The target was the DUF1818 family protein from Synechococcus sp. RSCCF101, possibly a single domain of it.

Target sequence: MTSRSGRVIVEEGPGWRFSLDRTRETHALLLAGEDWAAEFTLQEGHDLARAAADLEREWSRCSANLMPEEELCLELERGELWVQLEGCRQQRTLRFVLTPAQPGRRGVEGAWHGAATRALMASLRLLRQGALTDAGGVDASPV

Starting binder sequence: MDDYYLEVFEQYDPKSNLIRMRIIVYNEEEKERMIYTIKAKLNGKRRFLLSLPLRVGDGDYVFEFKFELED

Co-folded model of the target and the binder:
């Protein structure tokens, strides 16, 4: 389910939520899973989106050579971020741990499962591509 | 490619008939690591063959993996 206003973009469904409010001074992005939620800076959101895109690309390339029941787990360590995409075929789990270097900022971790993974990664793709602008009414559907 | 390391680990568990292969691609200067882990069952075969396209730096490479049971 996708909900929009002129200042806040919200996309959500079972087991996931993505909320972007570019009018906030720092943590413009909220991400949530089934029993967790956390705020992210826009830069942190972009870092996660790029890492997830890298994992999805490698997943597609590697999984073409695997039988459907064979399990694949991809992990990327990059700076303060660890991201994992694992599962088989269409039942994947996306996990992350973000450990900011700045004093006083707590680390964040989370996961999405199954259909929530697919939907959340689609939102991250739109964020990475700049398709979630503040234009309001702009259709964010994939081309 | 002088800045990249590839490490390969493999393990077979005869109780579960499960092969686990792990490939680590690491760039020491960038301190970035990509880890590929594949889990598969042998299912009565004595050999497991796999070709994986890997991204290393800005290049694409094919890594060939072969596991064979000993008699």
């Amino acid at each position: 389910m996708t909900s929009r206003s002129g200042r806040v973009i919200v996309e959500e469904g079972p087991g996931w939520r993505f909320s972007l409010d570019r009018t906030r001074e720092t943590h413009a992005l909220l991400l949530a899973g089934e029993d967790w939620a956390a705020e992210f800076t826009l830069q942190e959101g972009h870092d996660l989106a790029r890492a997830a895109a890298d994992l999805e690309r490698e997943w597609s390339r590697c999984s073409a050579n695997l039988m459907p029941e064979e399990e694949l787990c991809l992990e990327l360590e990059r700076g303060e971020l660890w991201v994992q995409l694992e599962g088989c075929r269409q039942q994947r789990t996306l996990r992350f741990v973000l450990t900011p270097a700045q004093p006083g900022r707590r680390g964040v971790e989370g996961a999405w499962h199954g259909a929530a993974t697919r939907a959340l990664m689609a939102s991250l793709r739109l964020l990475r591509q700049g398709a979630l602008t503040d234009a309001g009414g702009v259709d964010a559907s994939p081309v | 490619m002088d800045d990249y390391y590839l490490e390969v680990f493999e393990q077979y568990d005869p109780k579960s008939n499960l092969i686990r292969m792990r490939i680590i691609v690491y760039n020491e200067e960038e301190k970035e690591r990509m880890i590929y882990t594949i889990k598969a069952k042998l299912n009565g075969k004595r050999r497991f063959l796999l070709s994986l396209p890997l991204r290393v730096g800005d290049g694409d490479y094919v890594f060939e993996f072969k596991f064979e049971l000993e008699d």

Every structure and binding outcome here was predicted by computation, with no affinity measurement behind it.

## Step 1: K31L and Y36K

In the K31L, Y36K variant, the binder's predicted hold on the target was far weaker than that of the parent, here the starting design. Both positions lay on the binder's third strand. K31 had only grazed the target, whereas Y36 had hydrogen-bonded to target E58 and packed against E58, C62 and L74. The variant could not be placed reliably. Lysine probably suited this partly nonpolar site less well than an aromatic ring.

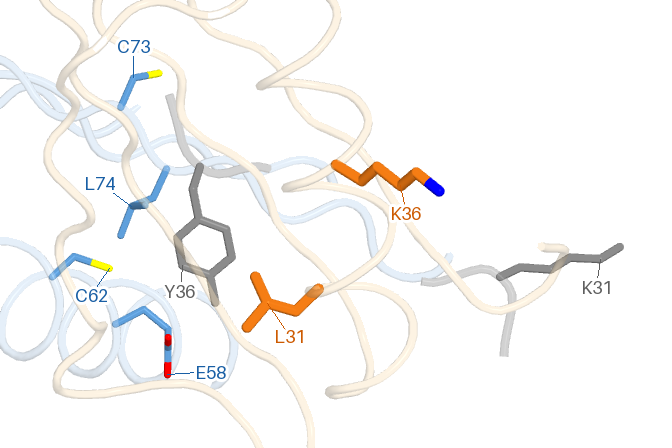
Binder edits Y36K and K31L overlaid on the parent's pose near target E58, C62 and L74, with old side chains gray, new ones orange and target residues blue. Only one of the repeated predictions is pictured each time, with dashes for its possible hydrogen bonds; only those that persist from model to model count as bonds in the text.

## Step 2: M34L, L52Y and L54M

Edited by M34L, L52Y and L54M, the binder was predicted to bind much less strongly. Its M34 had rested against target L55 and L76. On its fourth strand, L52 had packed against C62 of the target helix, while L54 had made little contact. No dependable complex emerged. The new side chains were still largely hydrophobic, so shape may have mattered, particularly the bulk of tyrosine beside target C62.

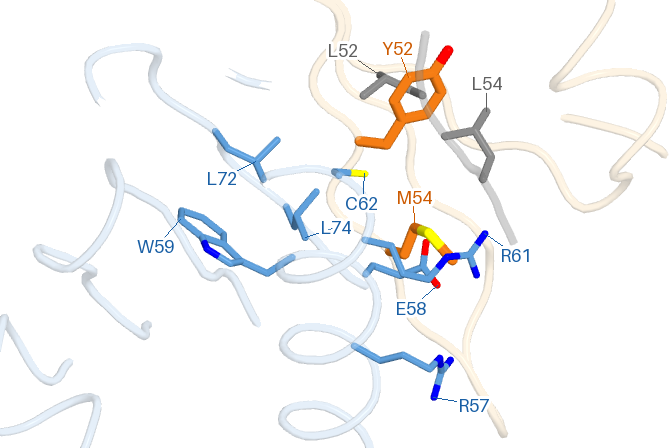
Binder edits L52Y and L54M overlaid on the parent's pose near target E58, R61, C62 and L74.

## Step 3: R33H, L52Q and L54R

Compared with the parent, R33H, L52Q and L54R produced far looser predicted binding. Binder R33 had paired with target E77 through both its backbone and a salt bridge. The variant's pose was uncertain, but histidine, shorter and mostly neutral, was unlikely to sustain that bridge. The other edits put polar groups in place of leucines facing the target helix.

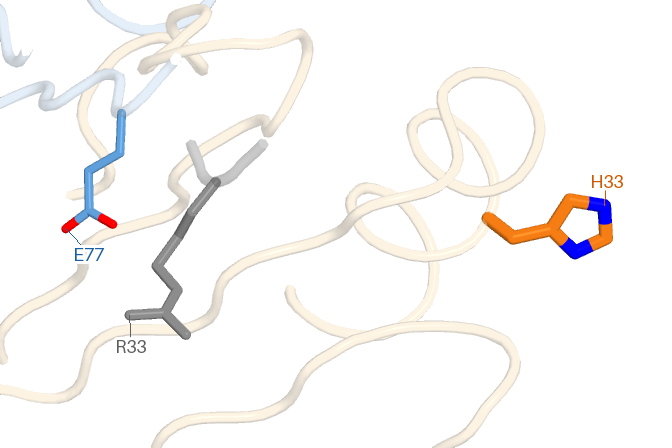
Binder edit R33H overlaid on the parent's pose beside target E77.

## Step 4: E32Q and Y36F

The E32Q, Y36F variant came out far behind the parent in the prediction. Binder Q32 replaced a salt bridge to target R78 with a hydrogen bond and packing. Binder F36 kept the ring's packing but, lacking a hydroxyl, lost the hydrogen bond to target E58. Nearby, binder M34 shifted from target L55 to E58. The hydroxyl may have been important, though it was not removed on its own.

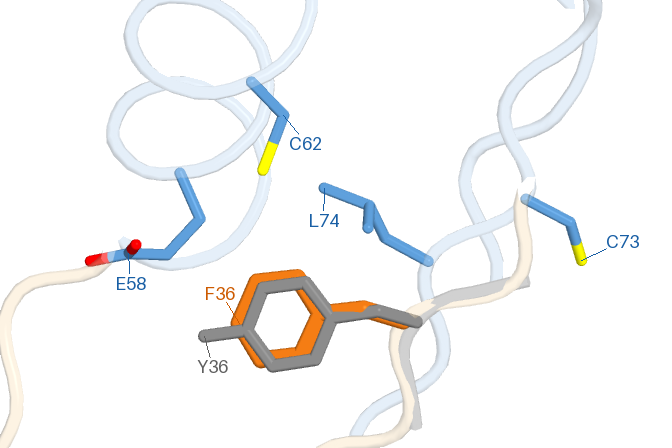
Binder edit Y36F with target E58, C62, C73 and L74.

## Step 5: I35T and Y36I

With I35T and Y36I, the modelled hold on the target was weaker. Binder T35 retained the backbone hydrogen bond to target E75 but no longer packed against it. Binder I36 reached only target L74, leaving E58 and C62 on the helix. Lost packing plausibly contributed, although the contacts did not explain why this variant suffered less than the one with phenylalanine.

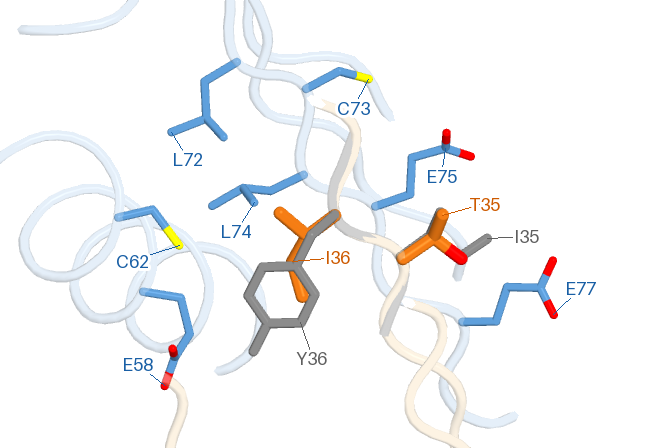
Binder edits Y36I and I35T with target E58, C62, L74 and E75.

## Step 6: Y36R and S51E

A binder carrying Y36R and S51E was expected to bind much less strongly. Its S51 had shared a hydrogen bond with target N65. Arginine at binder position 36 could in principle have paired with target E58, but no credible pose was found. As with lysine, an opposite charge apparently could not stand in for tyrosine's fit, though S51E may have shared the blame.

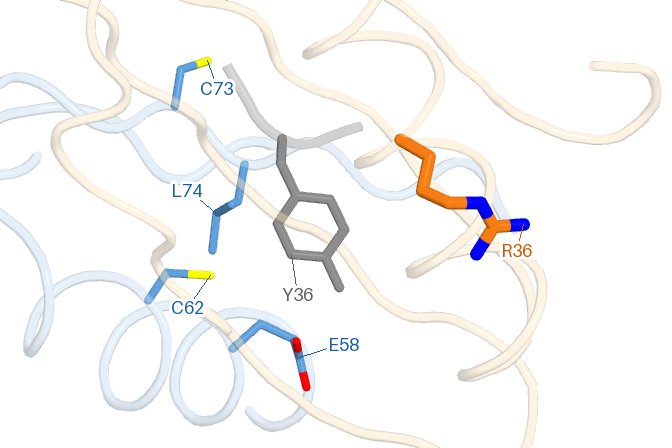
Binder edit Y36R overlaid on the parent's pose near target E58, C62 and L74.

## Step 7: I35Y, Y36K and P53E

Together, I35Y, Y36K and P53E gave far looser computed binding than the parent. Binder I35 had lain against target E75, and binder P53 against target R61. The variant had no well-defined position on the target. Besides removing the tyrosine at binder position 36 again, these edits gave up a proline whose rigidity may have shaped the fourth strand.

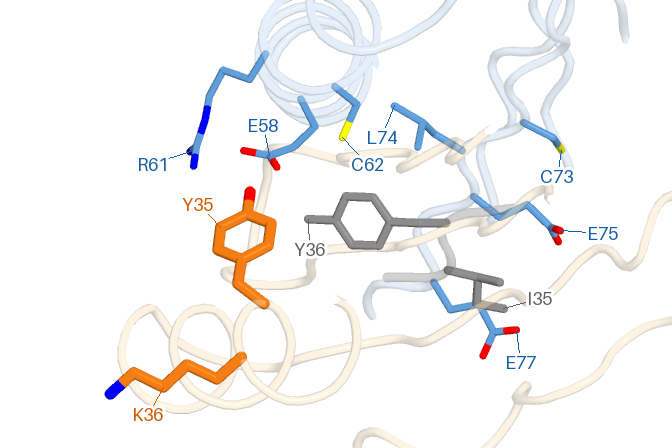
Binder edits I35Y and Y36K overlaid on the parent's pose near target E58, C62, L74 and E75.

## Step 8: E32I and F48E

The prediction put E32I with F48E behind the parent. Binder I32 packed against target L76 and R78 but could not keep the salt bridge to R78. Binder F48 had brushed target E70, whereas E48 made no lasting contact. Binder R47 gained links to target N65 and E70, while binder I38 lost target L66. The missing bridge or the new acid near target E70 could have been responsible.

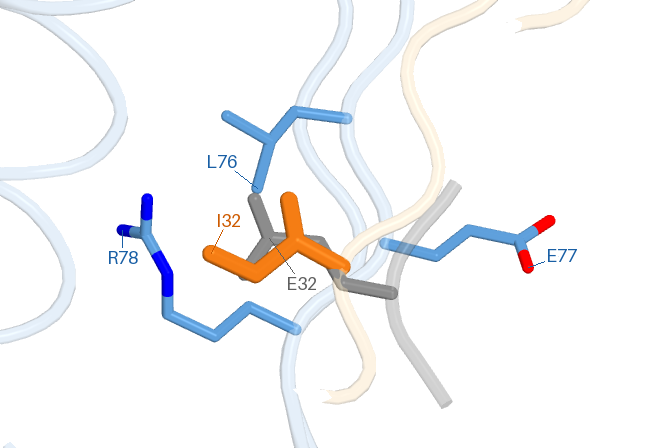
Binder edit E32I with target L76, E77 and R78.

## Step 9: A40G and D60I

In the A40G, D60I variant, the predicted hold was stronger, and this design became the parent. Binder G40 gave up most of alanine's contact with target E70. On the binder's fifth strand, I60 packed against target R61 where aspartate had formed a salt bridge. Binder R55 gained a bridge to target E58, and binder L50 lost target L66. Covering the nonpolar stretch of target R61 may have helped, since exposed salt bridges often contribute little, but neither edit was tested alone.

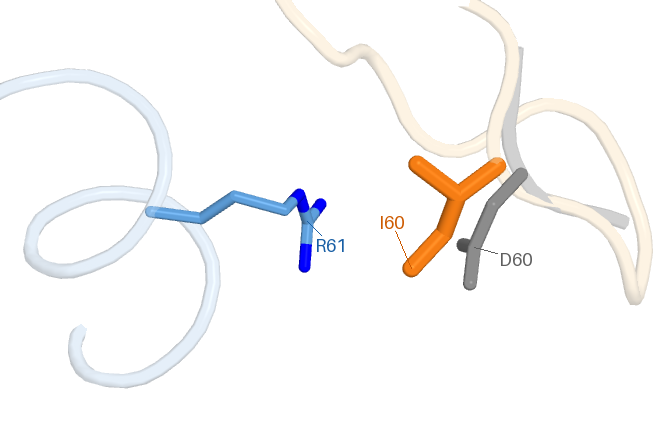
Binder edit D60I with target R61.

## Step 10: M34A and R55Q

Once edited by M34A and R55Q, the new parent was predicted to bind less strongly. Binder A34 was too short to reproduce methionine's packing against target L55 and L76. Binder Q55 removed a like-charge approach to target R61, but also the salt bridge to target E58. The lost packing and bridge probably outweighed any relief of repulsion.

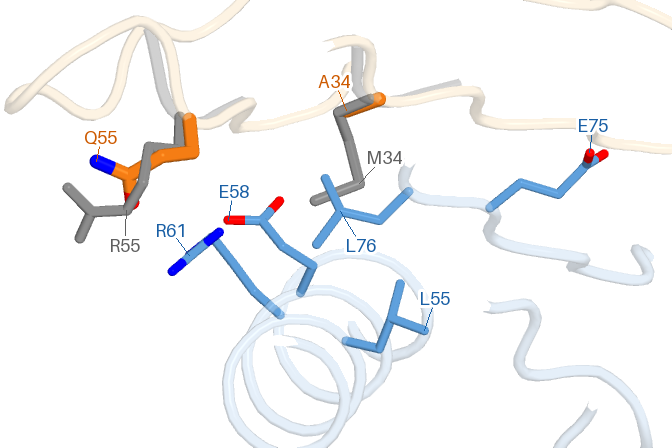
Binder edits M34A and R55Q with target L55, E58, R61 and L76.

## Step 11: K31Q, I35M and T37M

Relative to the parent, K31Q, I35M and T37M produced much looser modelled binding. Binder K31 had been peripheral, but I35 and T37 had made backbone hydrogen bonds to target E75 and C73. The variant could not be positioned with confidence. Isoleucine and threonine branch at the beta carbon and favor strands, so replacing both may have unsettled the pairing edge.

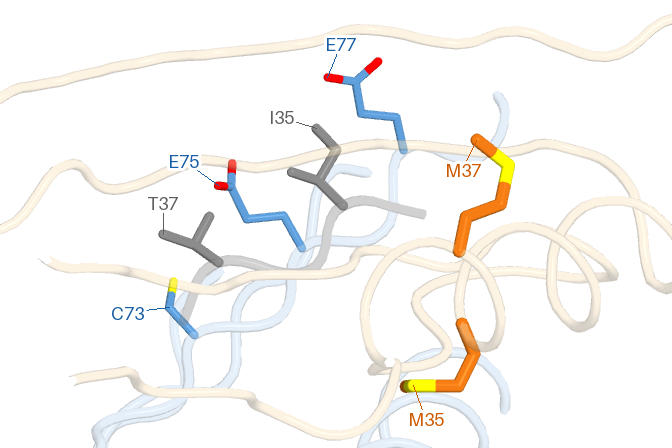
Binder edits I35M and T37M overlaid on the parent's pose near target C73, E75 and E77.

## Step 12: I35T, T37L and L54F

The I35T, T37L, L54F variant fell far behind the parent in predicted binding. It altered the same strand-pairing positions and enlarged a binder residue that had only skimmed target R61 and C62. No reliable pose resulted. Since I35T had preserved backbone pairing in step 5, T37L or L54F may have been the more disruptive change.

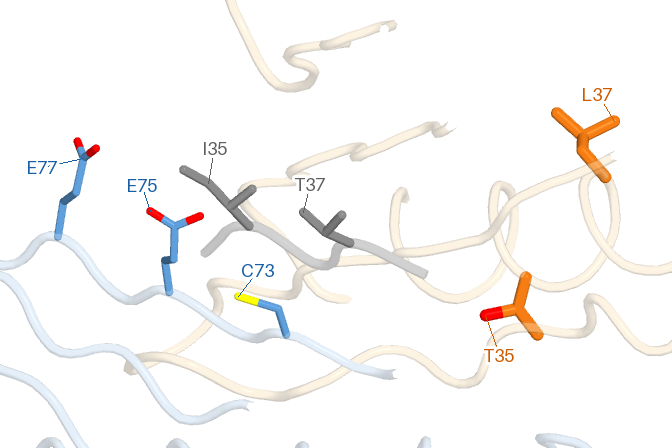
Binder edits I35T and T37L overlaid on the parent's pose near target C73, E75 and E77.

## Step 13: E32N, P53D and R55E

With E32N, P53D and R55E, the binder's computed hold was far weaker. Its E32 and R55 had formed salt bridges with target R78 and E58 respectively, and its P53 had packed against target R61. The variant's placement was unresolved. The new acids might have attracted target R61, but they also risked repelling target E58 and cost the binder its proline.

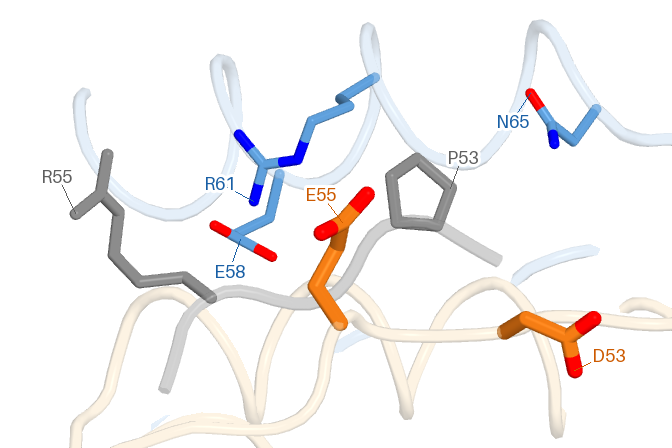
Binder edits P53D and R55E overlaid on the parent's pose near target E58, R61 and N65.

## Step 14: Y36M and K39Y

Given Y36M and K39Y, the binder was expected to bind much less strongly. Its M36 packed against target C62, L72 and L74 but lost touch with E58. Its Y39 kept the backbone bond to target E71, adding packing there and a hydrogen bond to target E86. Binder I35, F48 and L52 all lost packing. The result again suggested that hydrophobic bulk could not replace tyrosine's link to target E58.

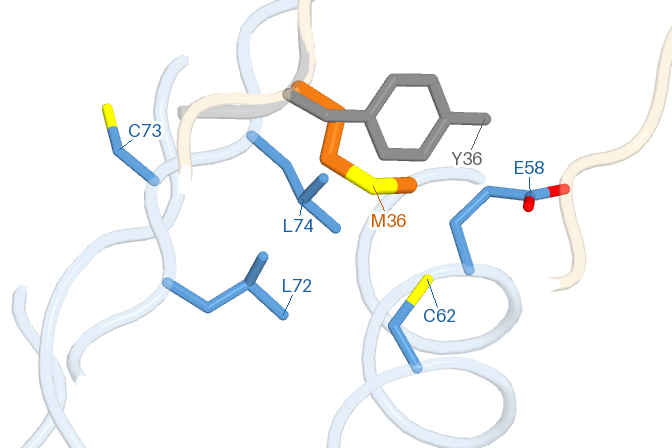
Binder edit Y36M with target E58, C62, L72 and L74.

## Step 15: I35N and I60W

I35N with I60W produced far looser predicted binding than the parent. Binder N35 kept both backbone pairing and packing with target E75, and binder W60 covered target E58 as well as R61. These contacts did not account for the drop. Asparagine's low strand propensity or crowding by tryptophan might have contributed.

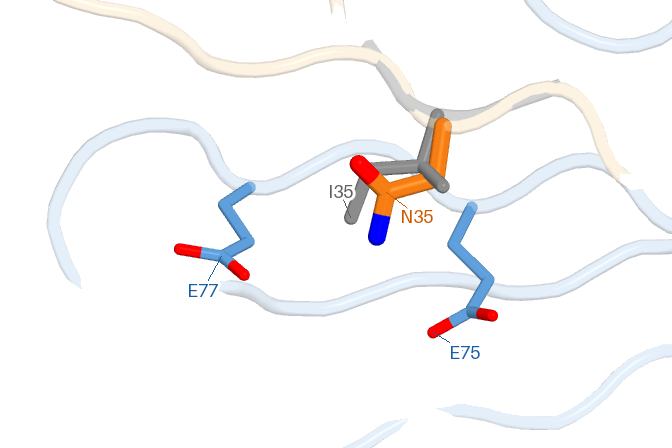
Binder edit I35N with target E75 and E77.

## Step 16: E32I, I38K and G40S

The E32I, I38K, G40S variant came out ahead of the parent in the prediction and was kept. Binder I32 packed against target R78 without a salt bridge. Binder K38 lost target L66 but still lay against L72 and formed a salt bridge with E70, while binder S40 made only light contact. Binder K41 extended the backbone pairing to target E69, which also bridged to binder K45, although binder F48 and S51 lost their contacts. Better engagement of the acidic end of the target strand probably drove the gain, as E32I had also appeared in a losing variant.

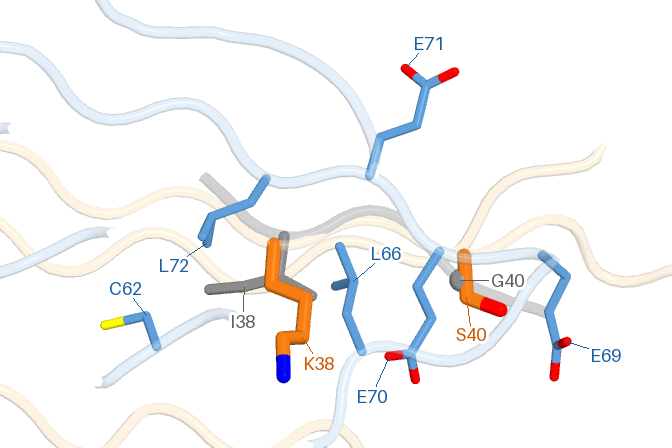
Binder edits I38K and G40S with target L66, E69, E70, E71 and L72.

## What the predictions favored

The best design came from step 16 and differed from the start by E32I, I38K, A40S and D60I.

Final binder sequence: MDDYYLEVFEQYDPKSNLIRMRIIVYNEEEKIRMIYTKKSKLNGKRRFLLSLPLRVGDGIYVFEFKFELED

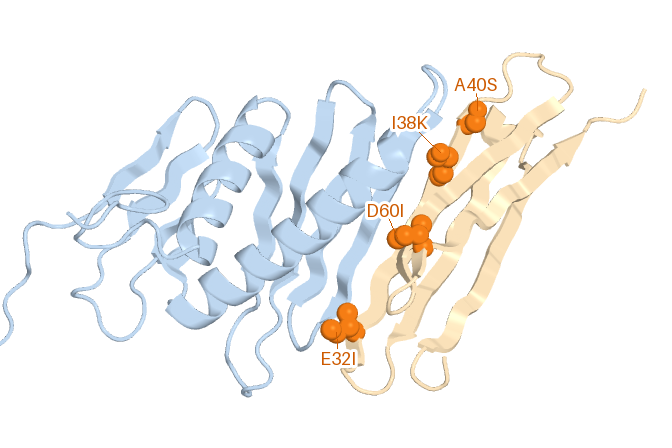
The whole final complex, with the target pale blue, the binder pale orange and side chains that differ from the start as orange spheres.

The predictions favored a binder strand paired along the target's strand, with backbone hydrogen bonds from binder R33, I35, T37, K39 and K41 to target E77, E75, C73, E71 and E69 respectively. Beta-branched residues appeared to suit binder positions 35 and 37. Positive side chains matched this acidic edge: binder R33, K38, K39 and K45 formed salt bridges with target E77, E70, E71 and E69.

Between the target's strand and helix, the models favored a long hydrophobic residue at binder position 34, against target L55 and L76, and tyrosine at 36, packing against target C62 and L74 while hydrogen-bonding to E58. Binder L52, P53 and I60 supplied compact nonpolar cover for target C62 and R61. The starting salt bridges from binder positions 32 and 60 were dispensable in the combinations that were kept.

The clearest thing to avoid was replacing binder Y36, since every variant that did so was predicted to bind less well. Variants with a truncated residue at binder position 34, bulkier or polar residues at 52 and 54, or acids at 53 and 55 also fared poorly. Because edits always came in groups, these preferences remained inferences about the individual positions.